Side-chain requirements of a minibinder against a PqqD family chaperone

The target was the PqqD family peptide modification chaperone of Allosaccharopolyspora coralli, possibly a single domain of it: MKVNLCRHVTHSAFPDGSAVLLDGKAGRYWQLNETGNLMLKHLLSGQSATETARLMGSELPVSPAQLEHDLAILITQLESANLVRRKK

The starting design was an 89-residue minibinder: KLYFFLYEINPDDLDEDEEEENKSFLLRFLSDVFRALRRKIKEGEDEDIDKEAERKVKEKAKSLGLSESQTNQIIEILKFFIEEAKKKQ

Predicted starting complex, target first:
Amino acid sequence: MKVNLCRHVTHSAFPDGSAVLLDGKAGRYWQLNETGNLMLKHLLSGQSATETARLMGSELPVSPAQLEHDLAILITQLESANLVRRKK
Amino acid sequence: KLYFFLYEINPDDLDEDEEEENKSFLLRFLSDVFRALRRKIKEGEDEDIDKEAERKVKEKAKSLGLSESQTNQIIEILKFFIEEAKKKQ
Repeated sequence: MKVNLCRHVTHSAFPDGSAVLLDGKAGRYWQLNETGNLMLKHLLSGQSATETARLMGSELPVSPAQLEHDLAILITQLESANLVRRKK
Repeated sequence: KLYFFLYEINPDDLDEDEEEENKSFLLRFLSDVFRALRRKIKEGEDEDIDKEAERKVKEKAKSLGLSESQTNQIIEILKFFIEEAKKKQ
């Protein structure tokens, strides 16, 4: 599954690895921690949730199964906030 | 239990006296500058609060070695939260 940022959303990253998503239409700001930002960057590059979980699991002390679970929740939260849409 | 988190930033987050280690880089940065300006915002003593905010962000960003692009993004975000704080007055 692939996602894109919604057209009105910008993504800004900071030195600690965290990021902000700005909803320019609604004027709302969302904070994403380093792990969430890394997840999002992989998804935006076109990697599947499964591939993202496998790659991140090789770098973090977290199982790929836990990461895939977290990725599914992250995508749902981002969609619910109108920050991303699923790519066909 | 989740290894990531996503949450909406609001003006109240900038005024909290939380431990700095629990805040992201951006929130720590914004909190420091916002608190330095809070009295002036409340009292209305300086009509050019946006210029003062830009000056303080640029000074802090330079001391931390941030890029001009990162600095400008922080200025935009801070100005947004200053305007939200003014609306609550």

The site spanned the target's strands, including S12, F14, V20 and R28 to L32, and a neighbouring helical surface bearing M39, I73, L74 and Q77. The binder's N-terminal segment crossed these helices and paired with the strand edge, while its first and third helices lay against the sheet. All structures and binding effects were model predictions, and experiments might show otherwise. Each trial mutated the template, the best design up to that point.

1. L26M/L66Q/Q73Y was a probable severe impairment of predicted binding. In the template, binder L26 lay against target F14 and V20, L66 touched target P15, and Q73 hydrogen-bonded to target S12. The variant could not be placed reliably, so no single mutation could be blamed.

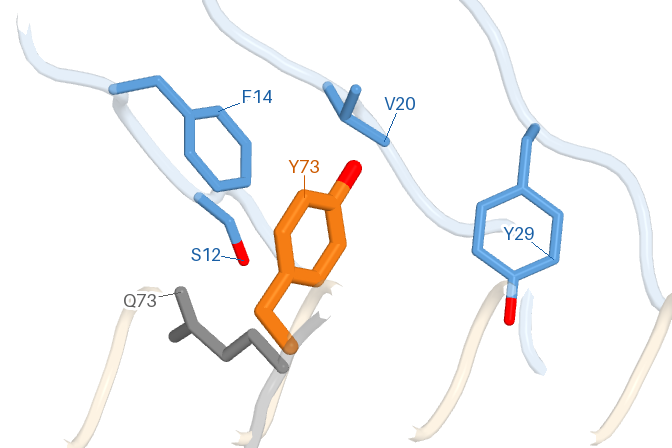
Q73Y superposed on the earlier pose near target S12, F14, V20 and Y29, with the old side chain gray, the new one orange and target residues blue. These views use one predicted model apiece and draw its polar contacts as dashes; some don't hold up in repeat predictions, and the text doesn't count them.

2. Swapping in K1N/F5N/Q70Y gave a much weaker predicted binder. Binder F5 had rested on target N33 and bonded to it through the backbone, whereas K1 and Q70 had only grazed the target. No dependable pose emerged to explain the loss.

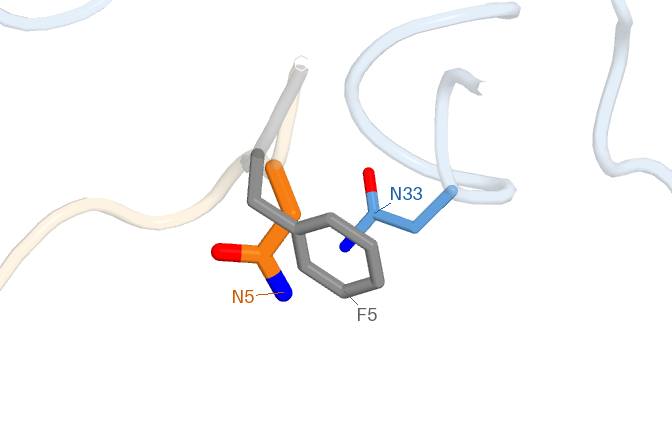
F5N beside target N33.

3. With L2P/Y3P/Y7K, computed binding was essentially unchanged, and the template was retained. Binder P2 gave up leucine's contact with target I73, and P3 traded target V62 and D70 for N33 and T35. Binder K7 lost tyrosine's packing against target Q31 but kept the backbone pairing, suggesting that the ring was dispensable.

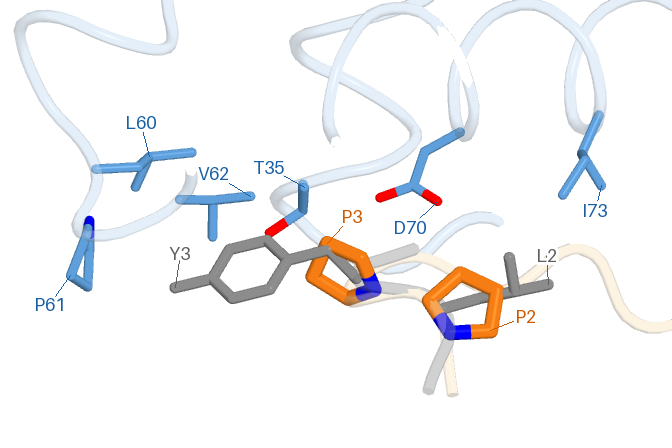
Y3P and L2P near target T35, V62, D70 and I73.

4. Y3P/F5E/L6F was a predicted improvement and became the template. In the binder's strand, F6 kept leucine's contacts with target W30, L32, Q77 and L78 and also reached A81 and L83. Binder E5 preserved the bonds to target N33, and P3 settled against target D70. Fuller occupation of a largely hydrophobic pocket by the phenyl ring was a plausible cause, although it was not tested alone.

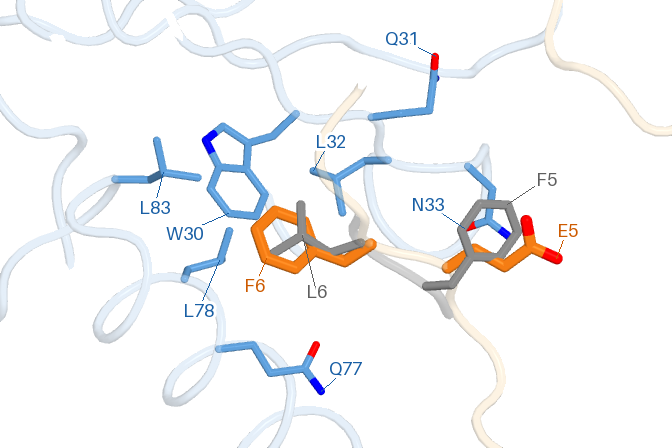
L6F and F5E among target W30, L32, N33, L78 and L83.

5. For F25L/I74L, the predicted outcome was a large loss of affinity, with no trustworthy pose. Binder F25 had covered target F14, P15 and D16, while I74 met F14 from the third helix. Both replacements remained hydrophobic, so this patch may have required particular shapes as well.

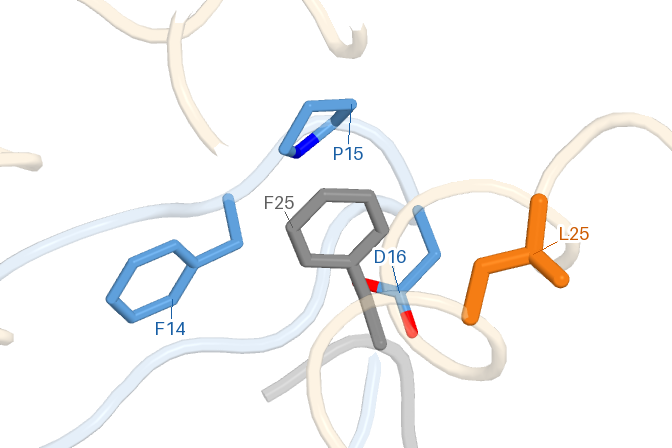
F25L superposed on the earlier pose beside target F14, P15 and D16.

6. K1N was probably neutral for predicted binding and was not adopted. Neither residue at the binder's N-terminus made lasting contact with the target.

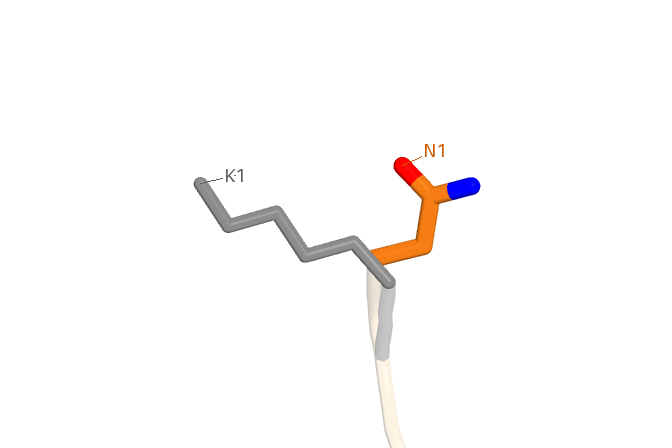
K1N, with no target residue close enough to be drawn.

7. Introducing F6Q/I9V left a weaker predicted binder. Binder Q6 touched and hydrogen-bonded to target W30 but abandoned the rest of the pocket, as might be expected of a polar amide. Backbone pairing was also lost between binder V9 and target Y29, and between binder E5 and target N33, suggesting a strand loosened at both ends.

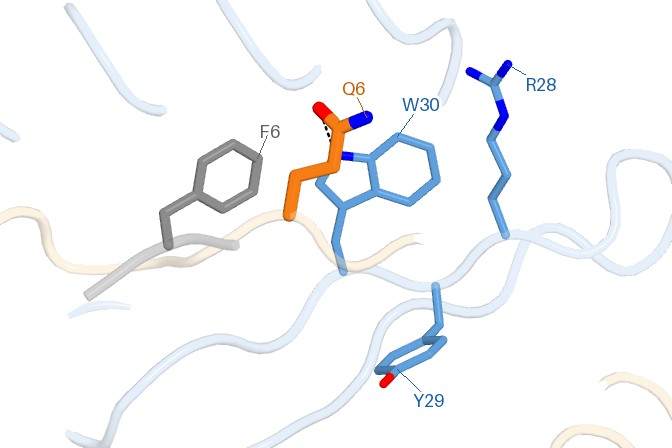
F6Q near target R28, Y29 and W30, with the old binder laid onto the new pose.

8. Under Y7K/Q73T, computed binding increased, and both mutations were carried forward. Binder Q73 had by now only brushed the sheet, whereas T73 hydrogen-bonded to target S12 and lay against L22. K7 retained its backbone pairing with target Q31. Threonine's compact pairing of hydroxyl and methyl groups seemed suited to this mixed surface, though its contribution was not isolated.

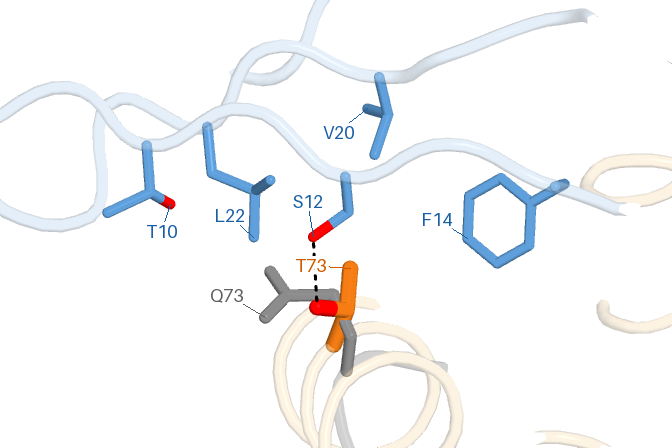
Q73T facing target T10, S12, F14, V20 and L22.

9. L2F/E5P/K7E was a predicted regression from the template. Binder F2 moved from target D70 and I73 to T35. P5, lacking an amide hydrogen, kept only part of the bonding to target N33, while E7 still paired with target Q31. Binder F4 also lost target M39 and L74, so the segment may have seated less well on the helices.

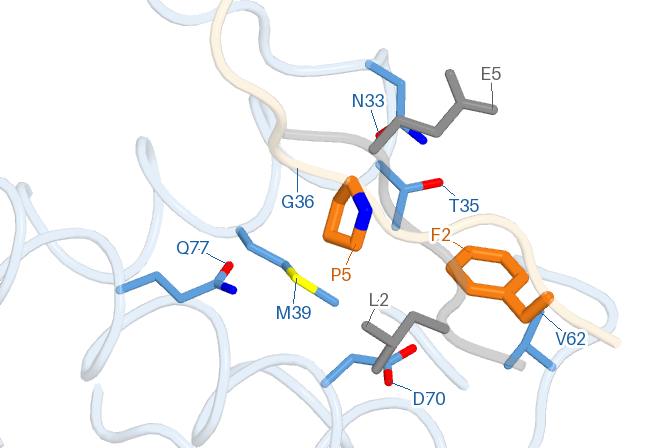
E5P and L2F near target N33, T35, G36 and D70.

10. For Q70L, the prediction was a large loss of affinity. Leucine in the binder's third helix still touched target F14 but could not reproduce glutamine's hydrogen bond to the backbone of target A13. The pose shifted, and binder F25 left target F14 and P15. This single mutation suggested that the buried or edge-lying amide helped hold the helices in register.

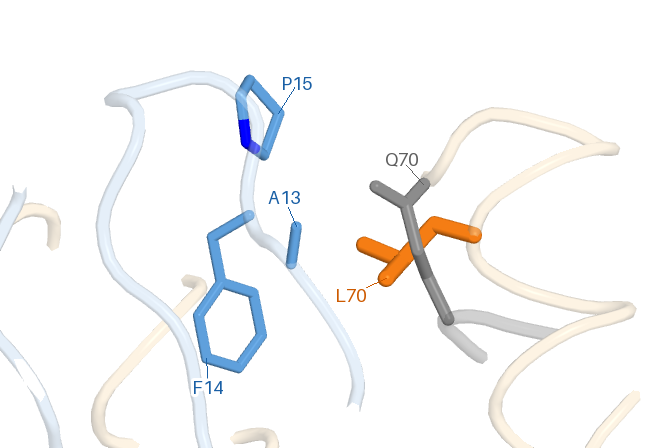
Q70L beside target A13, F14 and P15.

11. F6V/T73I/I77L probably caused a severe impairment, and the prediction yielded no reliable complex. Valine offered less bulk for the pocket at target W30, isoleucine lacked the hydroxyl that bonded to target S12, and leucine reshaped a side chain that had met target V20 and Y29. Any of these could have contributed.

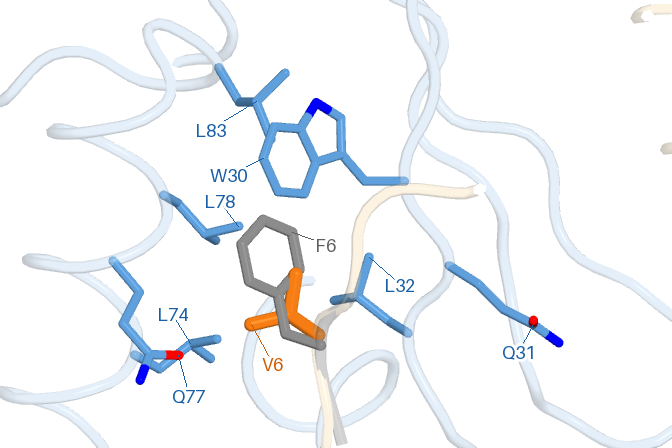
F6V among target W30, L32, L78 and L83.

12. With F4Y/F80Q swapped in, the binder was predicted to be far weaker. Binder Y4 stayed on the target's helices and hydrogen-bonded to Q77 and the L74 backbone there. Binder Q80 left target G27 and Y29, where the phenyl ring had rested, for T10 and S12. The pose shifted, and the new polar bonds apparently did not repay the disturbed packing.

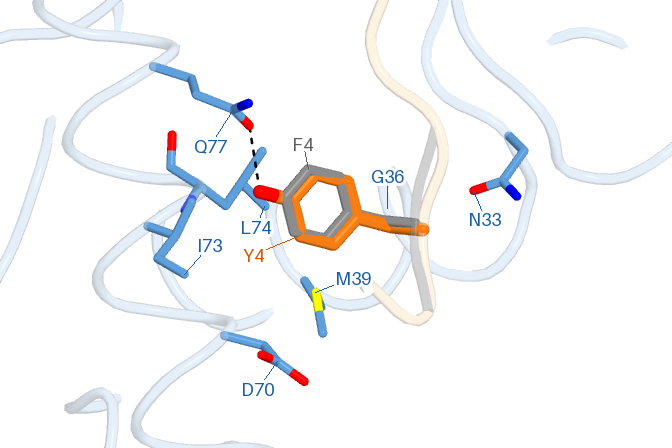
F4Y among target M39, D70, I73, L74 and Q77.

13. For E8L, computed binding rose, and the variant became the template. Glutamate in the binder's strand had formed a salt bridge with target R28 and touched W30, whereas leucine lay against both. Covering the indole and the arginine's aliphatic stem was presumably worth more than an ion pair, which gains little when solvent-exposed.

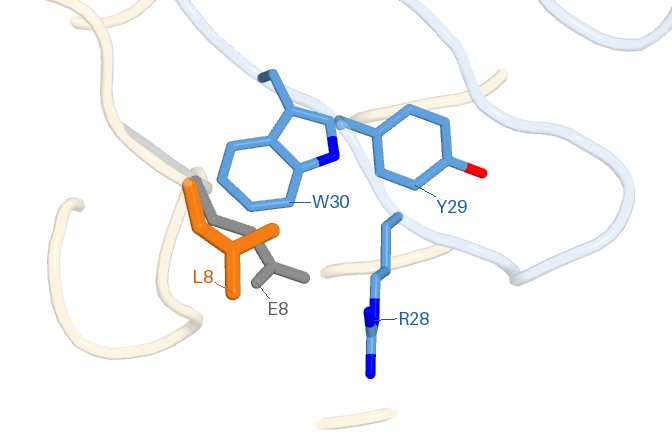
E8L beside target R28, Y29 and W30.

14. F4M/L26A/F80A marked a steep predicted regression, and the binder took a different pose. Binder M4 left the target's helical pocket for P61 and V62, A26 lost target F14 and V20, and A80 lost target Y29. Removing hydrophobic bulk at several separate places probably left too little to fix the original orientation.

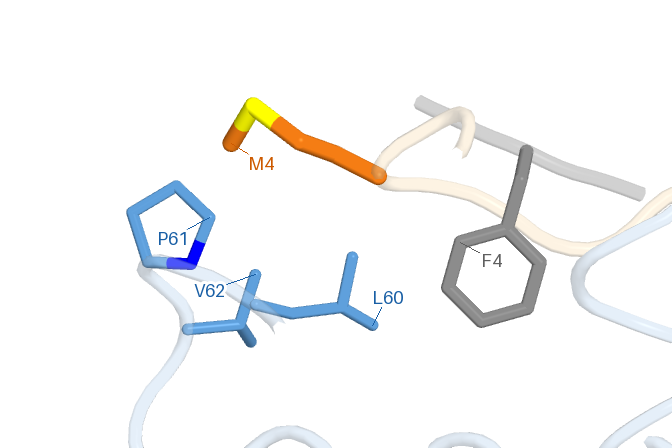
F4M near target L60, P61 and V62, with the old binder laid onto the new pose.

15. The predicted result of K1N/F25L/F80A was a heavy loss of affinity. Binder L25 lost the ring's contacts with target F14, P15 and D16, and A80 no longer reached target Y29. The pose shifted, drawing binder L26 away from target F14 and V20. Since K1N alone had been neutral, the lost aromatic rings were the likelier cause.

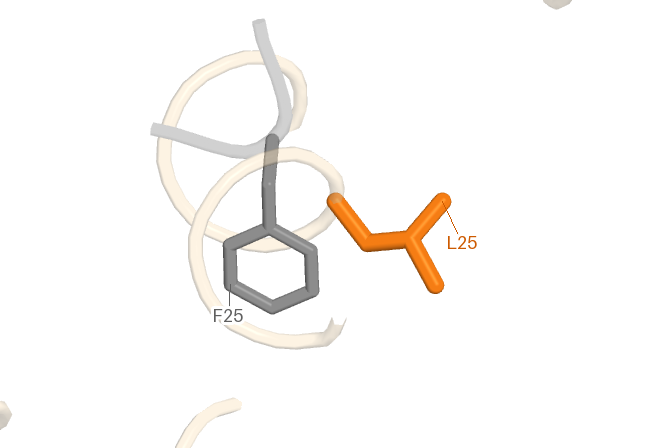
F25L with the old binder laid onto the new pose and no target residue close enough to be drawn.

16. L2Y/E5N/L8Y was a probable impairment of modelled binding. Binder Y2 exchanged packing against target I73 for a backbone hydrogen bond to T35, and F6 lost target A81. N5 and Y8 kept their predecessors' partners, so the contacts explained the decline only in part.

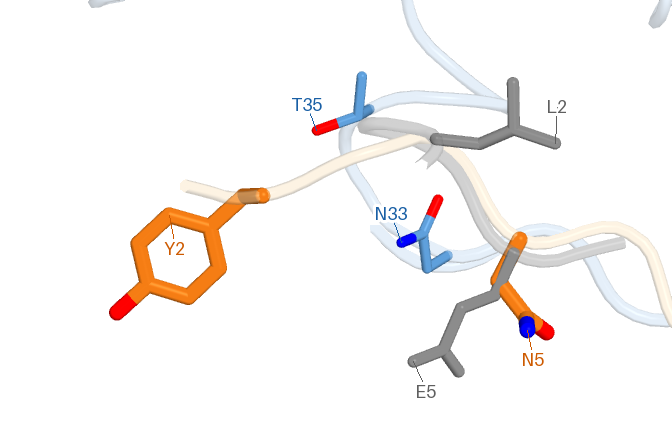
L2Y and E5N near target N33 and T35, with the old binder laid onto the new pose.

17. Substituting F4M alone produced a weaker predicted binder. Methionine still met target M39, I73 and L74 and gained D70, but lost T35 and Q77, while binder L2 and P3 slipped from their contacts. A flexible chain probably filled this pocket less firmly than a flat, rigid ring.

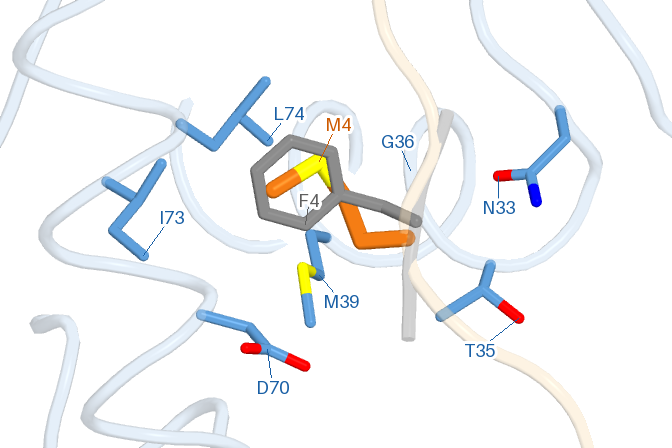
F4M among target T35, M39, D70, I73 and L74.

18. With L8V, computed binding decreased. Binder V8 touched target W30 but no longer reached R28. Although valine generally favors strands, it appeared too short to span both residues as leucine had.

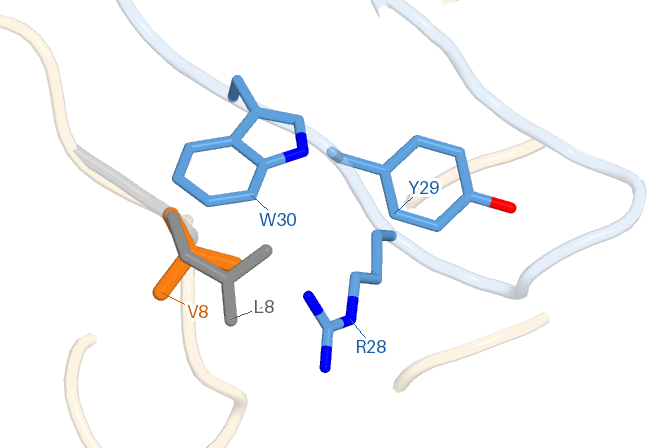
L8V beside target R28, Y29 and W30.

The best design was that of trial 13, which carried Y3P/F5E/L6F/Y7K/E8L/Q73T and was predicted to bind far better than the starting design: KLPFEFKLINPDDLDEDEEEENKSFLLRFLSDVFRALRRKIKEGEDEDIDKEAERKVKEKAKSLGLSESQTNTIIEILKFFIEEAKKKQ

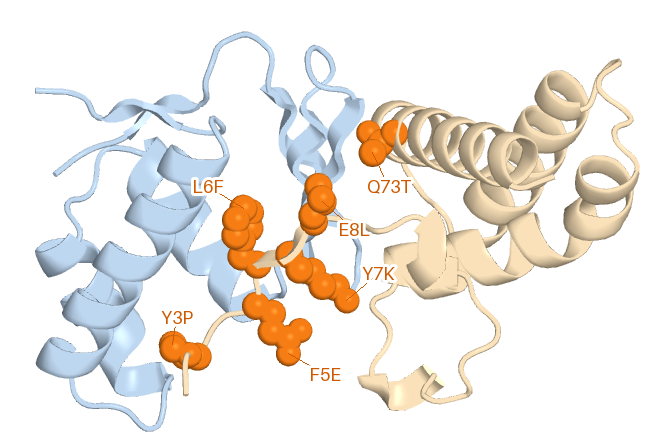
The final complex, with the target pale blue, the binder pale orange and side chains that differ from the start as orange spheres.

Taken together, the predictions favored a binder strand whose backbone at positions 5, 7 and 9 paired with target N33, Q31 and Y29, with hydrophobic side chains between them. They preferred phenylalanine at binder position 4, against target M39, I73 and L74; phenylalanine at 6, in the pocket of target W30, L32, L78 and L83; and leucine at 8, across target R28 and W30. On the sheet, the favored designs kept binder F25, L26 and I74 around target F14, and binder I77 and F80 on target Y29, although these were only tested in combinations. Polar groups were favored at binder Q70, which bonded to the target A13 backbone, and T73, which bonded to target S12.

Binder position 1 tolerated asparagine, and position 7 did not appear to need a ring. The predictions argued against methionine at 4, valine at 8 and leucine at 70. Less directly, they disfavored proline at 5 and the replacement of F6, F25 or F80 by smaller or polar residues.